The target is a VOC domain-containing protein from Eubacteriales, and the sequence used here may represent one domain of it. The site of interest includes a stretch from an acidic helix into a strand, a loop leading into a lysine-bearing helix, and a neighbouring hydrophobic patch. The binder is a 116-residue nanobody.

Target sequence: MIIGIDHVGIAVKNLEKTLSLHRDVLGLEVKRDIMNIEDQKMRNVLIKVGDSSFEIMEPTDPASAVAKYIEAKGEGVQHISLKVDNIEETIARFKEKGIIFTSEKPLQYGNVKVIFAHPKSTGGILFEFCERAE

Starting binder: QVQLVESGGGLVQPGGRLRLSCAASGFDIDDYDMQWYRQSPGTERELVAAIKAKGGSTDYGDSVKGRFTISRDNAKTTVYLEMNSLKPEDTATYYCSASNWGMMYWGRGTQVTVSS

Co-folded model of the target and the binder:
Amino acid sequence: MIIGIDHVGIAVKNLEKTLSLHRDVLGLEVKRDIMNIEDQKMRNVLIKVGDSSFEIMEPTDPASAVAKYIEAKGEGVQHISLKVDNIEETIARFKEKGIIFTSEKPLQYGNVKVIFAHPKSTGGILFEFCERAE
Amino acid sequence: QVQLVESGGGLVQPGGRLRLSCAASGFDIDDYDMQWYRQSPGTERELVAAIKAKGGSTDYGDSVKGRFTISRDNAKTTVYLEMNSLKPEDTATYYCSASNWGMMYWGRGTQVTVSS
């Protein structure tokens, strides 16, 4: 079952400029400072928004997913991550209802399991589903 | 399970040739741009070659233009890198990647060593 929004991923051309907007104009708190994410060819920063986060993403290579998003669609919301209480059960239930996932099984990153739904089965929006272990 | 598996690496003399293959499983490459990167110890991964999903247009790193050719066979879910006139500076681990606006996947690499 979906229990909340974990984060919203925002693709931008200039990470520092966007960070200044969110921190200094919107008054939001930085949850995690800028990091280089080599496997995704991007830099990101996490901004706390209540019990959720914004993930601000800047590409570091034209082959990155974030770079391709900006080329095709401009800067904007690239994905929405939804928290679920049981990812395997969620996958099974949503497959029955016509959702197409991008992999057969969730991917494990530390204490977090994640899976993406293909946007053509979700109205053109890239949804991520995540389960966090306690 | 999504995988990219590179093969065809090895030891070759300067001036030699190799053909790398990258086989995809768990997804179709039809909607993905495909790339080859390489990395030598102590350096960042550098783009070697790219081929777009649509139209098949290619791009190459300056140091390999005219010597390397990328191609894709969507029916076999495979991407190739033809490497000619190999030089010692081409020695590196070669990685295949697949990307679109939503996802980016990597292989675990294959070693190419060019030495006498």

Residues are numbered sequentially along each chain, without an antibody numbering scheme. All structures and outcomes here are computed predictions, with no binding measurements behind them.

In the starting complex, binder D33 and K52 form salt bridges with target K68 and E71. The binder's CDR3 loop lies across the site, while its framework residues Y37 and W106 hydrogen-bond to target D61 and D39. Each trial modifies the best design so far, called the template.

## Trial 1: D33N/N100L/Y105L

Variant D33N/N100L/Y105L shows a large predicted loss in affinity and has no reliable docked structure. Binder N100 and Y105, both in CDR3, only graze the target, whereas D33 in CDR1 pairs with target K68. Asparagine keeps the size of aspartate but lacks its charge, so a broken salt bridge is a plausible cause, although the leucines may contribute.

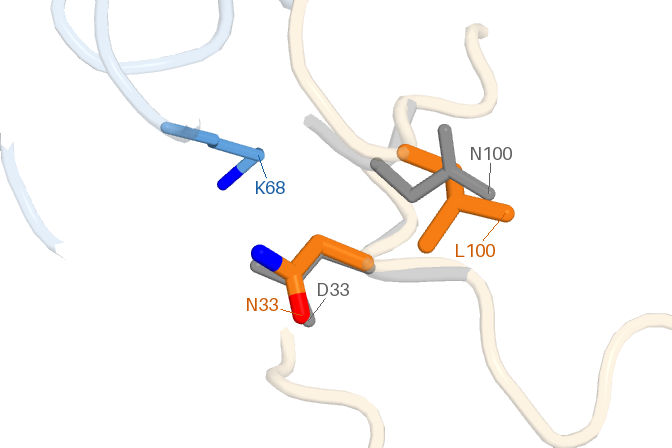
N100L and D33N are laid onto the template's pose near target K68, with old side chains gray, new ones orange and target residues blue. These views use one predicted model apiece and draw its polar contacts as dashes; the text counts only contacts that most of the models share.

## Trial 2: S99Y/N100G/G102R

The S99Y/N100G/G102R variant is predicted to bind far less tightly than the template, and its placement is uncertain. In the template, binder S99 hydrogen-bonds to the backbone of target A63 and rests against K68. Tyrosine is probably too bulky for that role. Arginine at 102 would also bring a charge toward hydrophobic target L126, and glycine at 100 could loosen the loop.

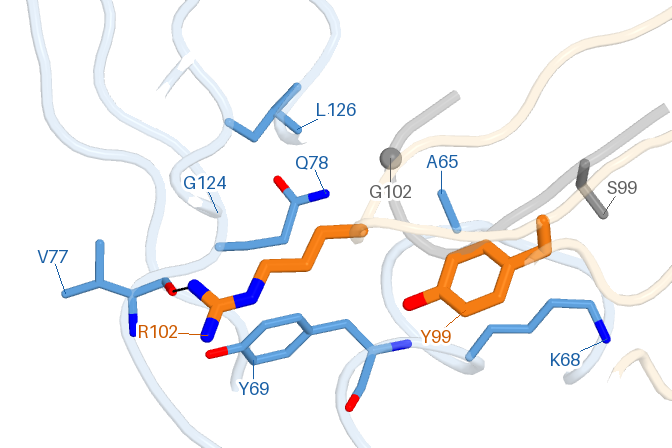
G102R and S99Y are shown with target residues including A65, K68, Q78 and L126.

## Trial 3: G102M/M104L

Calculations indicate that G102M/M104L favors complex formation. Binder G102 makes little contact, but methionine in its place reaches target H118, P119 and L126. Leucine at 104 keeps the contact with target K41 and trades A63 and S64 for Q40. A flexible, nonpolar side chain covering the hydrophobic patch is the likelier source of the gain, though the two changes are not separated. Both enter the template.

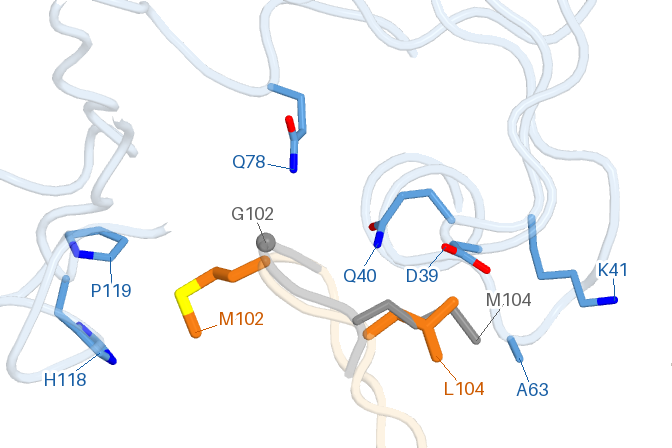
M104L and G102M are shown with target residues including Q40, K41, H118 and P119.

## Trial 4: I29F/S57K

With I29F/S57K, the binder is predicted to hold the target more avidly. Neither position 29 in CDR1 nor position 57 in CDR2 touches the target consistently, before or after. The only new feature, binder K52 approaching the like-charged target K68, would ordinarily be unfavorable, so the contacts do not explain the result. Both replacements are carried forward.

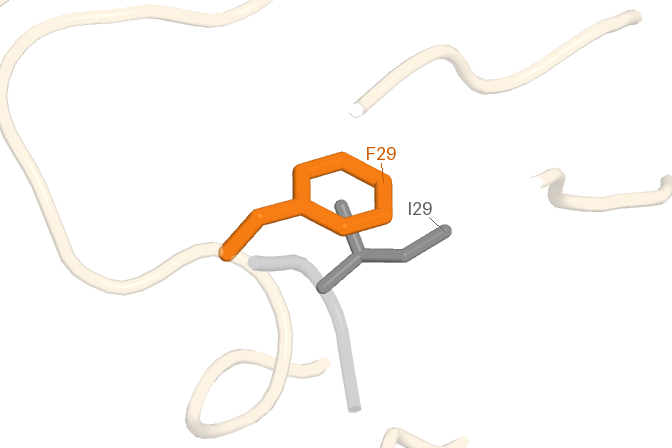
I29F is shown, with no target residue close enough to be drawn.

## Trial 5: D33E/M103V

When D33E/M103V is introduced, predicted affinity falls sharply and no dependable complex emerges. Glutamate preserves the charge that pairs with target K68 but extends it by one methylene, which may spoil the geometry. Valine is shorter than binder M103 and may not reach target F116. Either could be responsible, and the template stands.

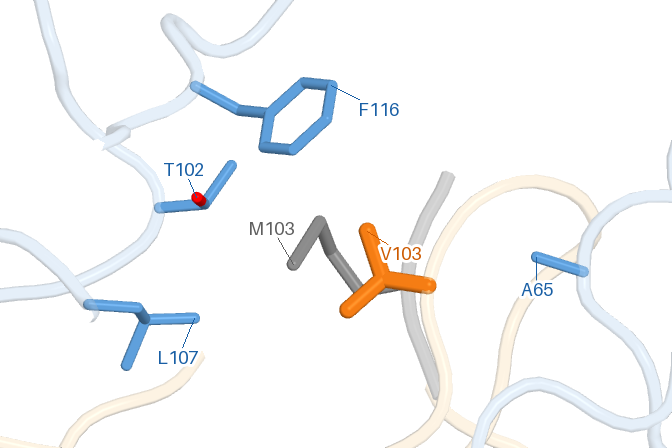
M103V is laid onto the template's pose near target A65, T102, L107 and F116.

## Trial 6: F27G/L104Y

In the model, the F27G/L104Y mutant looks like a large step backward. Yet tyrosine at 104 keeps target Q40 and K41, adds A63 and S64, and makes a backbone hydrogen bond with Q40. Binder Q1 also gains a backbone hydrogen bond to target T102, while binder Y37 loses contact with A63.

More contacts therefore need not mean a better design. Binder F27 makes no steady target contact, but an aromatic residue here commonly supports CDR1, and glycine may remove that support.

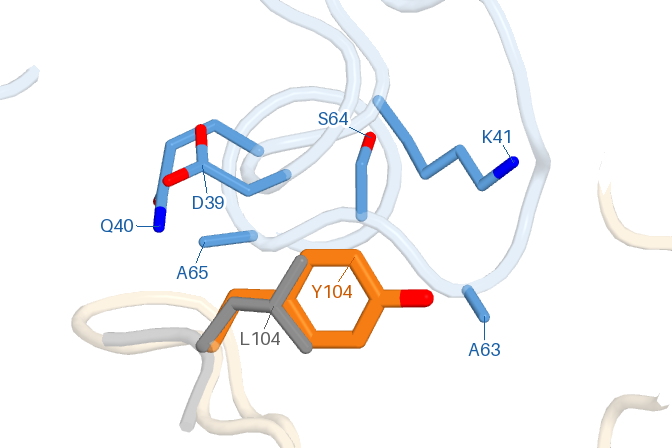
L104Y is shown with target D39, Q40, K41, A63, S64 and A65.

## Trial 7: N100S/L104I

Variant N100S/L104I gives a loss in computed affinity. Serine at 100 brushes target A65 and K68, much as asparagine does. Isoleucine at 104 keeps target Q40 and gains A63 but loses K41, perhaps because branching near the backbone redirects the side chain. New contacts from binder M102 to target Q78 and from binder M103 to target T102 evidently do not compensate.

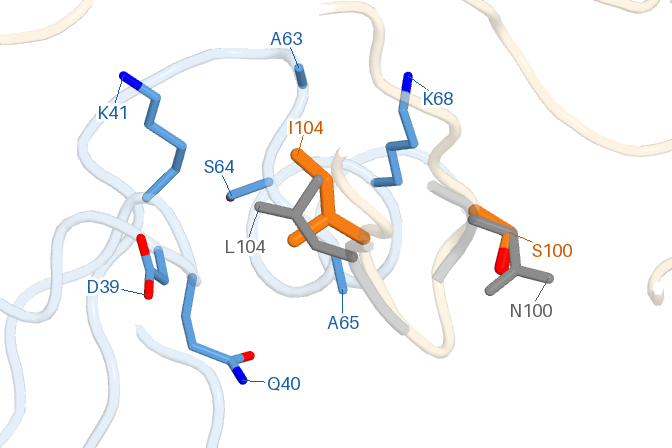
L104I and N100S are shown with target residues including Q40, K41, A63 and K68.

## Trial 8: L104E/Y105H

The L104E/Y105H variant is expected to bind much less tightly than the template, and it cannot be placed with confidence. Binder Y105 only skims target T102, whereas L104 lies against Q40 and K41. Glutamate might seem a good partner for that lysine, but it removes a nonpolar surface and puts negative charge near target D39, which may cost more than it returns.

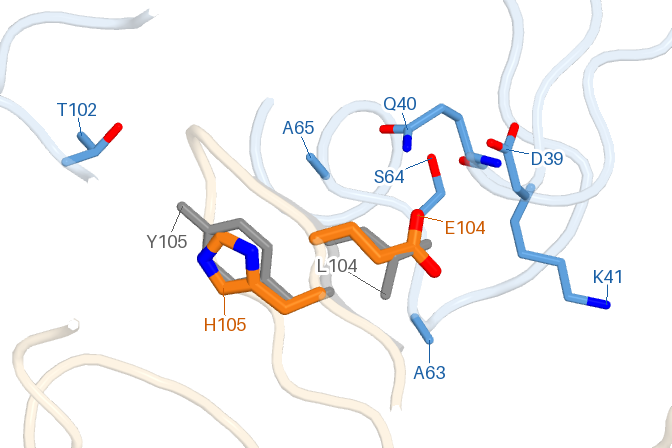
L104E and Y105H are laid onto the template's pose near target D39, Q40, K41 and T102.

## Trial 9: S99Y/L104P

Calculations indicate that S99Y/L104P strongly disfavors complex formation, leaving the binding mode unresolved. Proline constrains the CDR3 backbone and offers less reach toward target Q40 and K41. Tyrosine again displaces the serine that bonds to target A63. Its recurrence from trial 2 suggests that position 99 has little room, though it is accompanied by other changes both times.

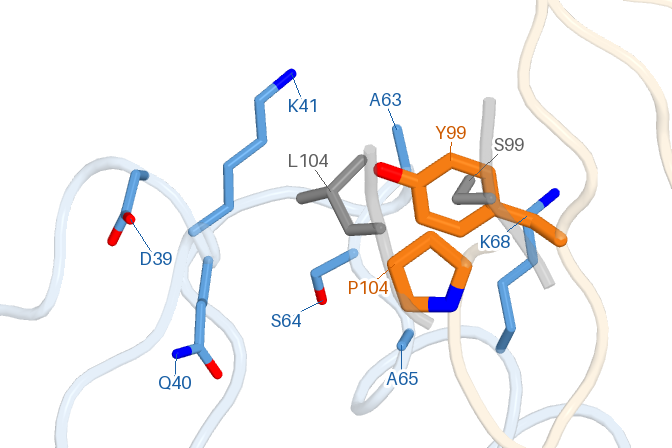
S99Y and L104P are shown with target residues including Q40, K41, A63 and K68.

## Trial 10: M34A/M103G

With M34A/M103G, the binder is expected to bind about as before. Position 34 has no steady target contact in either form. Glycine at 103 gives up target F116 and only grazes A65, while binder G26 gains a backbone hydrogen bond with target E104. The F116 contact thus appears dispensable in this setting, which shifts suspicion in trial 5 toward D33E. The template is retained.

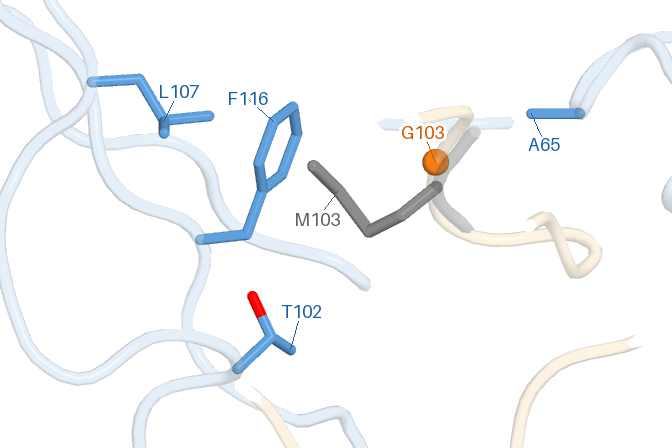
M103G is shown with target A65, T102, L107 and F116.

## Trial 11: N100R/W101M

When N100R/W101M is introduced, modelled affinity drops steeply and the complex has no well-defined arrangement. Binder W101 lies against target K68, Y69, K73, P119 and L126, and its backbone hydrogen-bonds to Q78. Methionine is unlikely to replace the broad face of the indole ring. Arginine at the lightly engaged position 100 may also repel target K68.

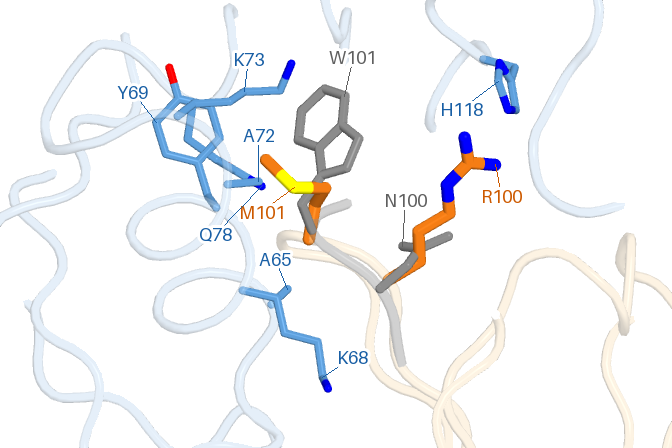
W101M and N100R are laid onto the template's pose near target residues including K68, Y69, K73 and Q78.

## Trial 12: N100S/L104E

By prediction, the N100S/L104E mutant is a major setback, with no trustworthy docking. The comparison with trial 7 is useful because that variant also carries N100S and still docks, with isoleucine at 104. The further decline therefore traces to glutamate, supporting the inference that the surface around target Q40 and K41 prefers a nonpolar partner.

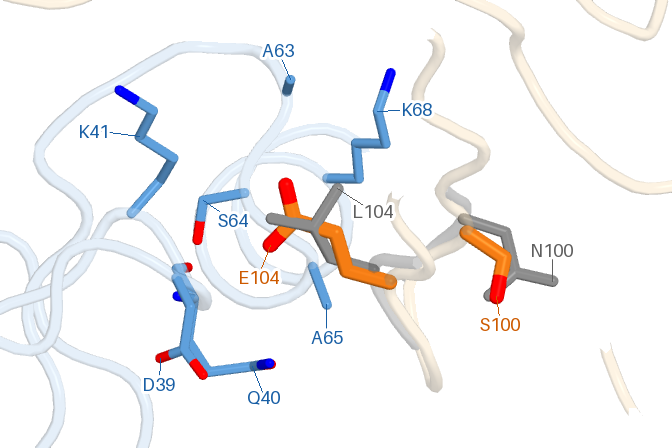
L104E and N100S are laid onto the template's pose near target residues including D39, Q40, K41 and K68.

## Trial 13: S99G/W101L

Variant S99G/W101L shows a large loss in predicted affinity. Leucine at 101 retains only target K68, giving up Y69, K73, P119, L126 and the backbone bond to Q78. Glycine at 99 loses the hydrogen bond to target A63 and scarcely meets K68. Both changes strip contacts from CDR3, and the result suggests that hydrophobicity alone cannot substitute for the size and shape of tryptophan.

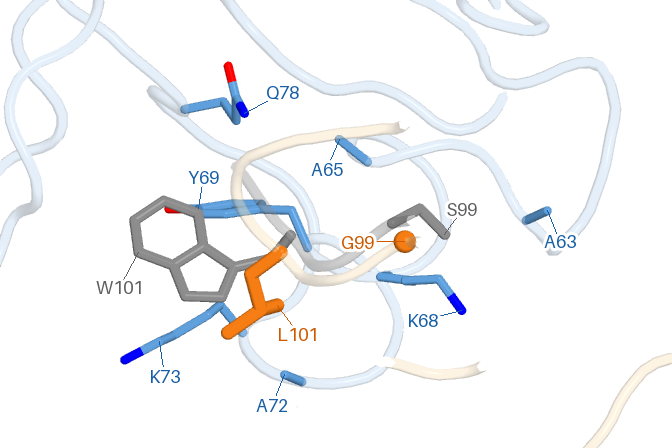
W101L and S99G are shown with target residues including A63, K68, Y69, K73 and Q78.

## Trial 14: Y32F/M103F/L104M

The Y32F/M103F/L104M variant is predicted to bind more tightly than the template. Phenylalanine at 103 keeps target F116 and adds T102, plausibly because a ring covers this surface more fully. Methionine returns to 104, exchanging target Q40 for A63 and S64 while keeping K41. Position 32 remains without steady contact.

Elsewhere, binder K52 no longer sits close to target K68, and binder Y37 loses A63. No single replacement can be credited, and all three enter the template.

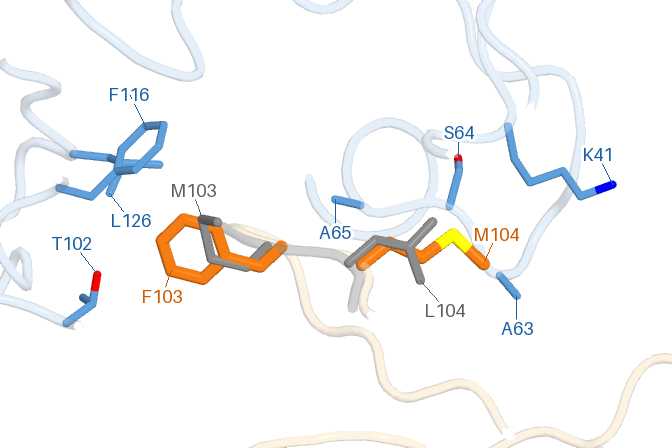
L104M and M103F are shown with target residues including K41, A63, S64, T102 and F116.

## Trial 15: S99G/F103L

Calculations indicate that S99G/F103L disfavors complex formation. Glycine again forfeits the hydrogen bond to target A63, and binder M104 loses its contact with that residue too. Leucine at 103 keeps target T102 but not F116. New hydrogen bonds, from binder Q35 to target K68 and binder E44 to target N36, do not rescue the variant. Since trial 10 tolerates losing F116, the missing serine may matter more.

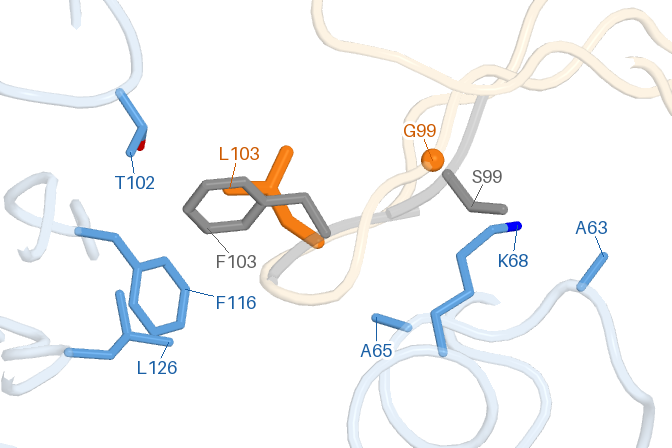
F103L and S99G are shown with target residues including A63, K68, T102 and F116.

## The resulting design

The best design is that of trial 14, which differs from the start by I29F/Y32F/S57K/G102M/M103F. It is predicted to bind far better than the starting nanobody, and its interface is modelled with confidence.

Final binder: QVQLVESGGGLVQPGGRLRLSCAASGFDFDDFDMQWYRQSPGTERELVAAIKAKGGKTDYGDSVKGRFTISRDNAKTTVYLEMNSLKPEDTATYYCSASNWMFMYWGRGTQVTVSS

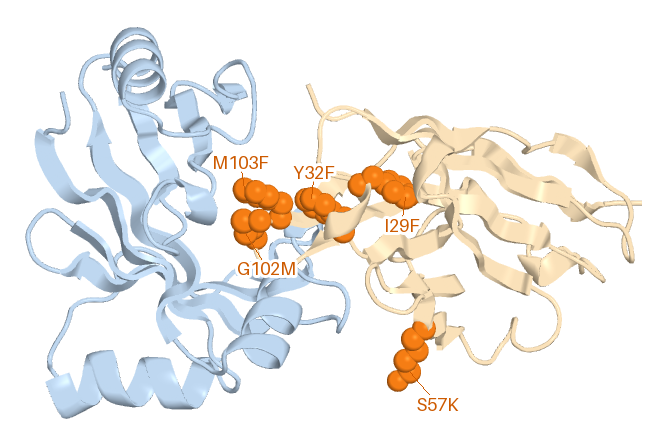
The whole final complex is shown with the target pale blue, the binder pale orange and the side chains that differ from the start as orange spheres.

## What the target asks of a binder

The predictions favor an interface centred on CDR3. Tryptophan at binder position 101 spans target K68, Y69, K73, P119 and L126, and a small hydroxyl side chain at 99 bonds to the A63 backbone. Methionine at 102 covers target P119 and L126. Phenylalanine at 103 meets target T102 and F116, although this position appears more forgiving. Position 104 favors methionine or leucine against target K41.

Around this core, the best design keeps binder D33 paired with target K68, binder K52 with target E71, and the framework contacts of Y37 and W106. The predictions argue against glutamate at 104 and, less directly because the changes come in combination, against altering D33, shrinking W101, placing tyrosine or glycine at 99, putting arginine at 100 or 102, or replacing F27 with glycine.